The target is a helix-turn-helix domain-containing protein from Enterococcus: MSSSHSFKGLIFETLSYDQDNLVSELSRQKQVYKFLELLLNSASYLNEGIITKKMNPFVRQTIEIIRENAYQKLSVKDIAVSLSIHENYLSRLFKNDMGISIKEYISEIKISIANDLLSSTEYSIQQISDKIGFSTVQSFSKAFKKANGVSPGVYRKRRLGLGIINGE

The starting design is an 82-residue minibinder with three helices: PSLKEALDKALKKLEKAADAYEEAAEKGSKKEIKKAFKKFLRALIDVLKIRIEIAKGKPQPRLLFHQIYNMADSILEQLENN

In silico complex, binder last:
Amino acid sequence: MSSSHSFKGLIFETLSYDQDNLVSELSRQKQVYKFLELLLNSASYLNEGIITKKMNPFVRQTIEIIRENAYQKLSVKDIAVSLSIHENYLSRLFKNDMGISIKEYISEIKISIANDLLSSTEYSIQQISDKIGFSTVQSFSKAFKKANGVSPGVYRKRRLGLGIINGE
Amino acid sequence: PSLKEALDKALKKLEKAADAYEEAAEKGSKKEIKKAFKKFLRALIDVLKIRIEIAKGKPQPRLLFHQIYNMADSILEQLENN
């Protein structure tokens, strides 16, 4: 009996996922696929002709392009060109499947990388901004504060000096 | 209520719906199983909406929860349309 997890166990194991780094994404994606397969099998038993919409292939490819190029300046237009589709079409597909814009997703990925760099290196804020492809340190700092609630400098001070504040 | 409190309440509702679905799947008629599964999907969608909101700024968890949400929502819509 492969995949001997109980139905309820699989659900709650999947829903308790709360990782914010990119290193573990493949194993978590496999868990999500097991859960999606469970939902599809249950639905197909109950109703012939259930057709599930998987994530659009262009959206999936966009996510991969963003992750592979997160250390570079990256635009929605560049992604659309590499996929040989119109930018507006890609933007609509992505928002529909992801609930946020491509631009927002790129920013969130870059900020996640910045969090790691602030904690694990002594690169200056300028160097981090440059490494992850922001046009200016000002735009980086603004995006970082929007996502984390504090400036990059304050974030680094808290992570290096006191660890995670309050352990919340 | 806070997102954490809303999540706890939604998770308890989902657990009850999952239990009811599992029982229906083992002992129920196909009609009973379908009814329990639709209720389970509604509870699951409620949890996922909250998890997606909590995952703001965390693209990997947000992506994974949204994948489940999209499938659950599509299945529920089709089951409700017979």

The site is mostly helical. The binder's first helix lies against target F7, K8 and F12, and its second runs from target L46 past L39 and F35 to L15. The third follows target V32, L36 and L39, reaching M98 near one end and I50 near the other.

Every structure and effect on binding here is a computed prediction, not a measurement. Each variant is made from the best design so far, called the parent, and compared with it.

## Position 44

Binder L44 rests against target L15, F35 and L39. Would L to Y at position 44 help or hurt the interaction?

Neither, really, in the prediction, so leucine stays. The tyrosine reaches target I11 and hydrogen-bonds to T14 but leaves L39, and binder Y21 loses its hydrogen bond to target S42. The gains and losses may cancel.

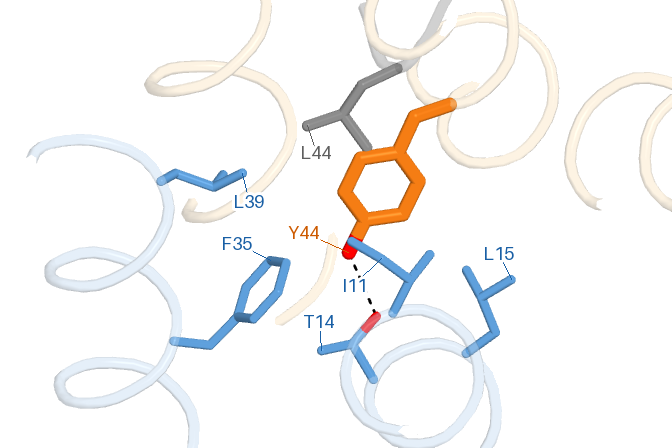
L to Y at position 44, with the old side chain in gray, the new one in orange and target I11, T14, L15, F35 and L39 in blue. Only one of the repeated predictions is pictured each time, with dashes for its possible hydrogen bonds; some don't hold up in repeat predictions, and the text doesn't count them.

## Positions 60, 63 and 64

In the third helix, Q60 touches target E25, L63 touches target M98, and L64 sits among target Y17, R28, Q29 and V32. Is a variant with Q to L at position 60, L to S at position 63 and L to Q at position 64 likely to gain or lose affinity?

It is predicted to gain affinity, and becomes the parent. L60 adds target Y105, S63 hydrogen-bonds to the backbone of target M98 and meets I100, and Q64 hydrogen-bonds to target R28. Leucine against an aromatic ring and serine against a backbone both make chemical sense, but no single mutation can take the credit.

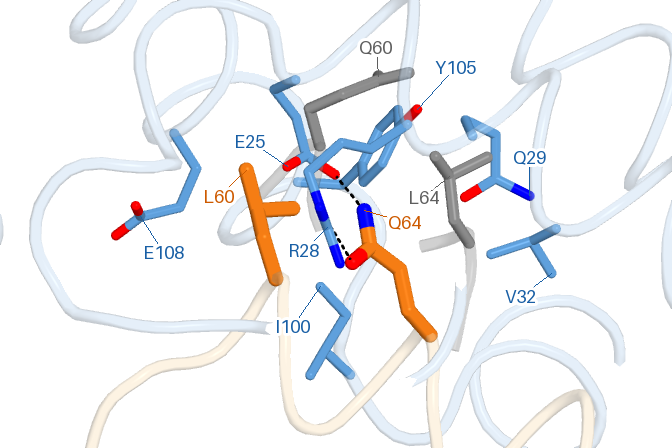
L to Q at position 64 and Q to L at position 60, with target E25, R28, V32 and Y105.

## Position 61

Binder P61 lies against target Y17. Would ordering P to K at position 61 give me a better binder than I have now?

No, the prediction is an equivalent binder, and proline stays. Lysine touches the same tyrosine, and its charge finds no steady partner.

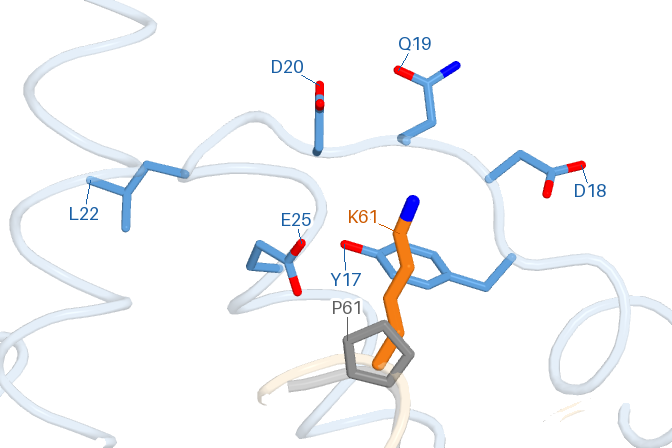
P to K at position 61, with target Y17, D18, Q19 and D20.

## Positions 30 and 65

Binder K30 touches target Y45 and L46 and hydrogen-bonds to the Y45 backbone, while binder F65 contacts target L15 and Y17. Would K to F at position 30 with F to Y at position 65 help or hurt?

The modelled binding hardly moves, so neither is kept. F30 holds only target L46, and Y65 leaves target Y17 but hydrogen-bonds to the backbone of L15. Trading one backbone bond for another plausibly comes out even.

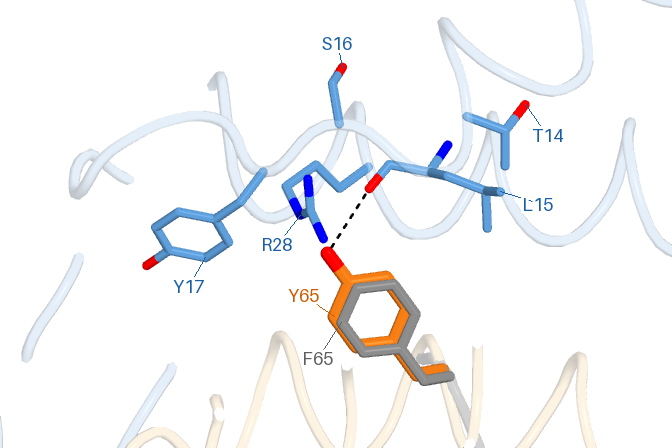
F to Y at position 65, with target T14, L15, S16 and Y17.

## Position 26

E26, in the binder's first helix, has no consistent contact with the target. Is E to M at position 26 likely to raise or lower affinity?

Likely neither; predicted affinity holds and the parent stands. Methionine doesn't engage the target either, which probably explains why the swap matters so little.

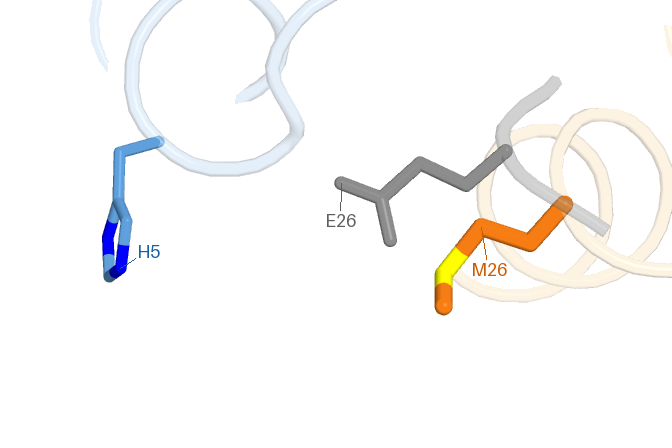
E to M at position 26, with target H5.

## Positions 63 and 66

Binder S63 bonds to the backbone of target M98 and touches I100, and binder H66 rests on target G99. Would ordering S to Q at position 63 with H to Y at position 66 get me a better binder?

No, an equivalent one is expected, and both are set aside. Q63 and Y66 each contact target M98, but the serine's hydrogen bond is gone. The added surface may only make up for that loss.

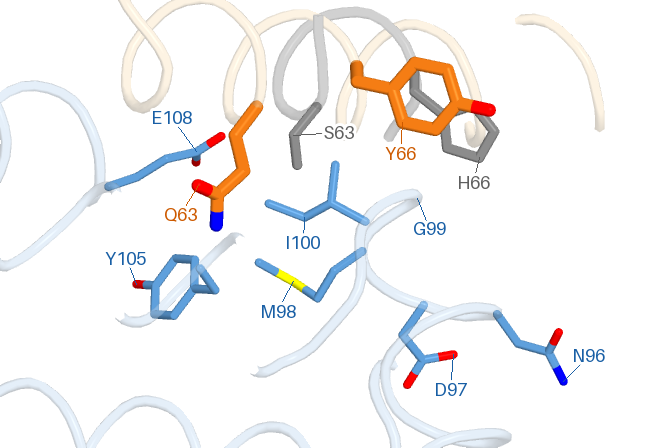
H to Y at position 66 and S to Q at position 63, with target M98, G99 and I100.

## Positions 18, 48 and 67

Binder A18 grazes target I11, and binder L48 touches target L15. Binder Q67 hydrogen-bonds to target Q29 amid V32, M55 and M98. Would A to G at position 18, L to M at position 48 and Q to R at position 67 help or hurt?

They are predicted to hurt, and are dropped. M48 keeps target L15, but G18 loses contact and R67 gives up target Q29 and V32. Arginine may fit poorly in this partly nonpolar spot, and glycine may loosen the first helix, though the effects can't be separated.

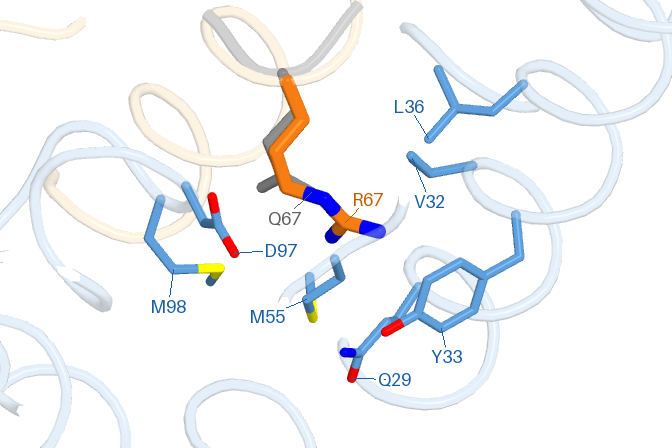
Q to R at position 67, with target Q29, V32, M55 and M98.

## Positions 22 and 51

Binder E22 lies against target F7, and binder R51 hydrogen-bonds to the backbone of target L15. Is affinity likely to rise or fall with E to D at position 22 and R to G at position 51?

Computed affinity rises, and both mutations carry forward. D22 meets target M1, while G51 only brushes target L15. Binder L14, L44 and V47 now reach target F7, as contacts with target F12 and a salt bridge to K8 drop away. The mutated residues' own contacts don't explain the gain, which may come from the binder settling differently around target F7.

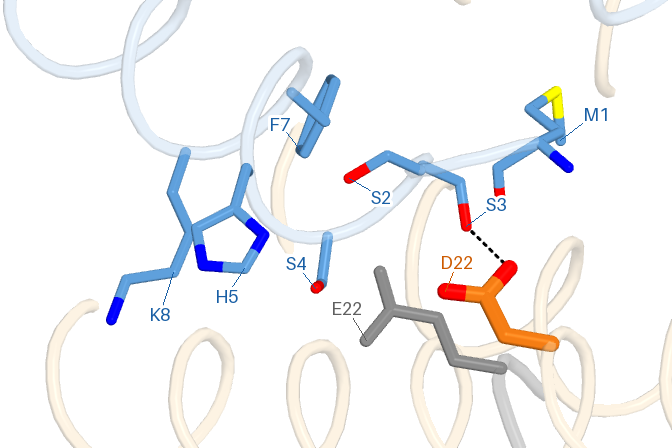
E to D at position 22, with target M1, S4, F7 and K8.

## Position 71

Binder M71 sits against target L36 and L39. Would I get a better binder by ordering M to Q at position 71?

No, it is modelled as equivalent, so methionine remains. Glutamine keeps both leucines and adds a hydrogen bond to the backbone of target L36, which perhaps just repays the cost of burying a polar group.

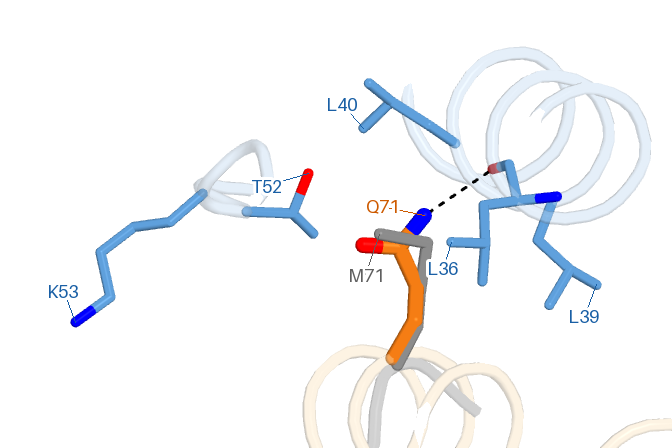
M to Q at position 71, with target L36, L39, L40 and T52.

## Positions 60 and 68

Binder L60 contacts target E25, Y105 and E108, and binder I68 nestles among target F7, V32, F35 and L36. Would L to K at position 60 and I to N at position 68 help or hurt?

They hurt badly in the prediction, and the parent stays. The variant can't be placed reliably on the target, so there are no new contacts to read. A polar asparagine in a hydrophobic cluster is the natural suspect, although the lysine may contribute.

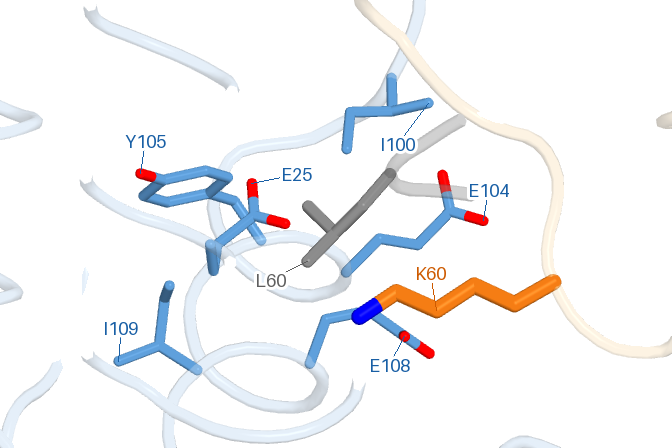
L to K at position 60, overlaid on the parent's pose, with target E25, E104, Y105 and E108.

## Positions 18 and 66

Binder A18 now touches target S4, and binder H66 bonds to the backbone of target N96 while contacting M98 and G99. Is a variant with A to V at position 18 and H to Y at position 66 likely to gain or lose affinity?

A gain is predicted, making this the new parent. V18 stays on target S4, while Y66 keeps the backbone bond and spreads across target N96, D97, M98 and G99. The larger ring may cover this stretch better. But the same tyrosine brought no net gain alongside Q63 in an earlier parent, so the valine or the surroundings may matter too.

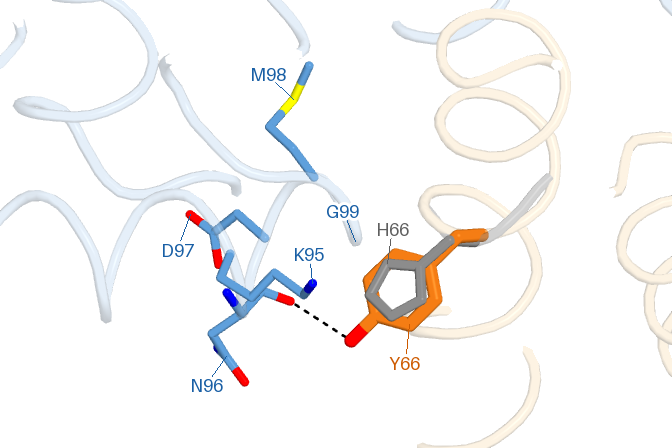
H to Y at position 66, with target N96, D97, M98 and G99.

## Position 64

In this parent, binder Q64 touches only target V32 and no longer bonds to R28. Would ordering Q to V at position 64 give me a better binder?

Yes, a better binder is predicted, and valine is kept. It contacts target T14, R28 and V32, and binder M71 picks up target L39. A compact nonpolar side chain seems to suit this pocket, which suggests the earlier glutamine may have been carried along by its companion mutations.

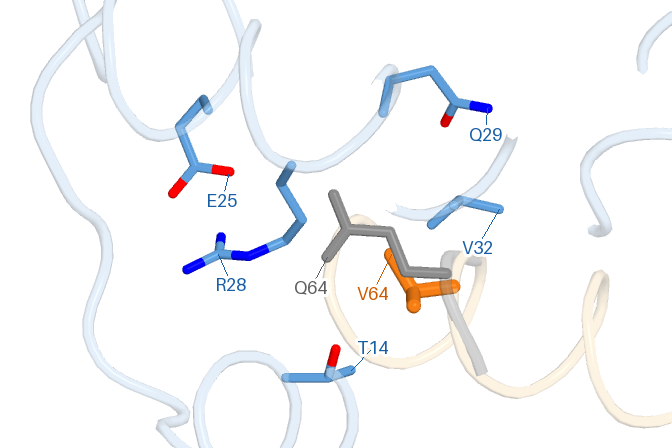
Q to V at position 64, with target T14, R28, Q29 and V32.

## Positions 19, 54 and 71

Binder D19 and I54 have no regular target partners, while M71 rests on target L36 and L39. Would D to S at position 19, I to W at position 54 and M to V at position 71 help or hurt?

Neither, by the prediction, so the parent is unchanged. S19 skims target K8, W54 finds no partner, and V71 trades target L39 for T52. Positions 19 and 54 look peripheral, and 71 again seems tolerant.

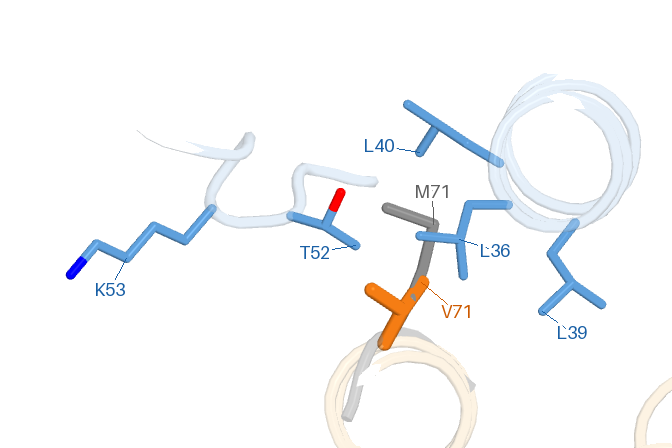
M to V at position 71, with target L36, L39 and T52.

## Positions 40 and 44

Binder F40 presses against target F7 and L39, and binder L44 against target F35 and L39. Are F to H at position 40 and L to I at position 44 likely to raise or lower affinity?

Predicted affinity falls sharply, and neither is kept. H40 leaves both partners and only grazes target S3, while I44 touches target F7 and F35. Since position 44 earlier tolerated tyrosine, the smaller, more polar ring at 40 is the likelier cause, though it isn't tested alone.

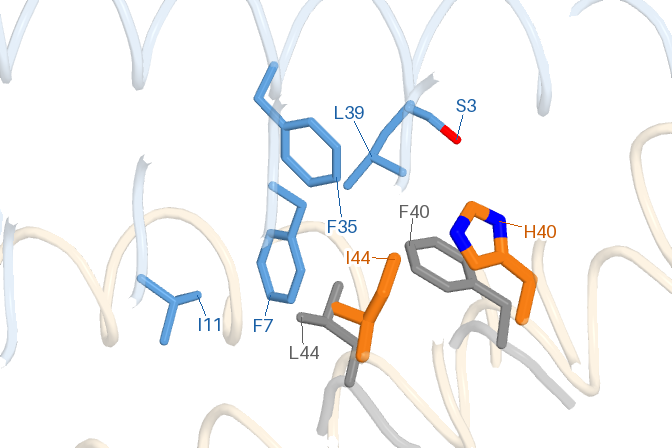
L to I at position 44 and F to H at position 40, with target S3, F7, F35 and L39.

## Positions 37, 40 and 41

Binder F37 covers target S42, A43 and L46. Binder F40 spans target F7 and L39, and binder L41 just reaches that same leucine. Would ordering F to A at position 37, F to L at position 40 and L to Q at position 41 give me a better binder?

No, a far worse one is predicted, and the parent stands. No dependable bound arrangement emerges. Removing both aromatic rings probably strips away much of the second helix's hydrophobic grip, but each mutation's share is unknown.

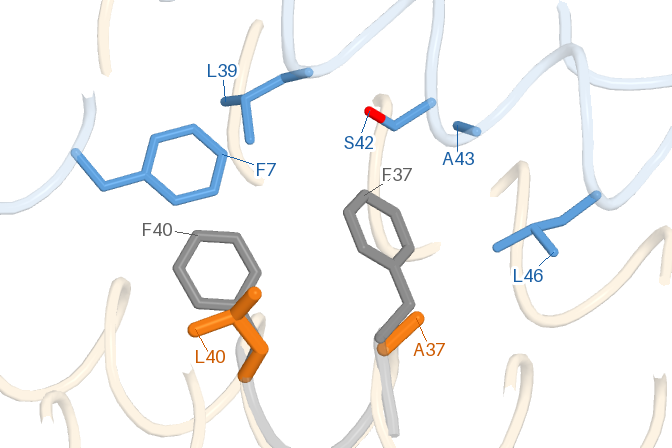
F to A at position 37 and F to L at position 40, overlaid on the parent's pose, with target F7, L39, S42, A43 and L46.

## What this target wants

The best design overall is the variant that introduces V64: PSLKEALDKALKKLEKAVDAYDEAAEKGSKKEIKKAFKKFLRALIDVLKIGIEIAKGKPLPRSVFYQIYNMADSILEQLENN

It differs from the start by V18, D22, G51, L60, S63, V64 and Y66. Its predicted binding is far better, and its interface is modelled with confidence.

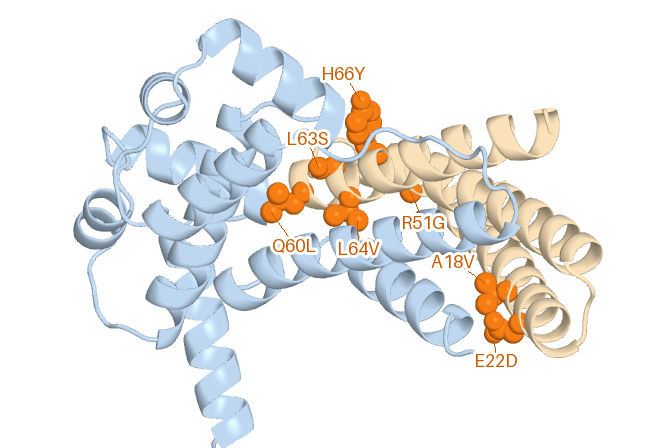
The whole final complex, with the target in pale blue, the binder in pale orange and side chains that differ from the start as orange spheres.

The predictions favor a hydrophobic core. That means aromatic rings at binder positions 37 and 40, facing target A43 and L46 and target F7 and L39 respectively, with nonpolar side chains at 44 and 68 against target F35.

Along the third helix, they favor leucine at 60 against target Y105, valine at 64 beside target V32, and glutamine at 67 bonded to target Q29. Serine at 63 and tyrosine at 66 hydrogen-bond to the target backbone at M98 and N96. Elsewhere, valine at 18, aspartate at 22 and glycine at 51 accompany predicted gains. Only valine at 64 shows its benefit as a single mutation.

The substitutions tried at binder positions 19, 26, 30, 54, 61, 65 and 71 make little predicted difference. The predictions argue against combinations that remove the phenylalanines at 37 and 40, put lysine at 60 with a polar residue at 68, or bring in glycine at 18 alongside arginine at 67.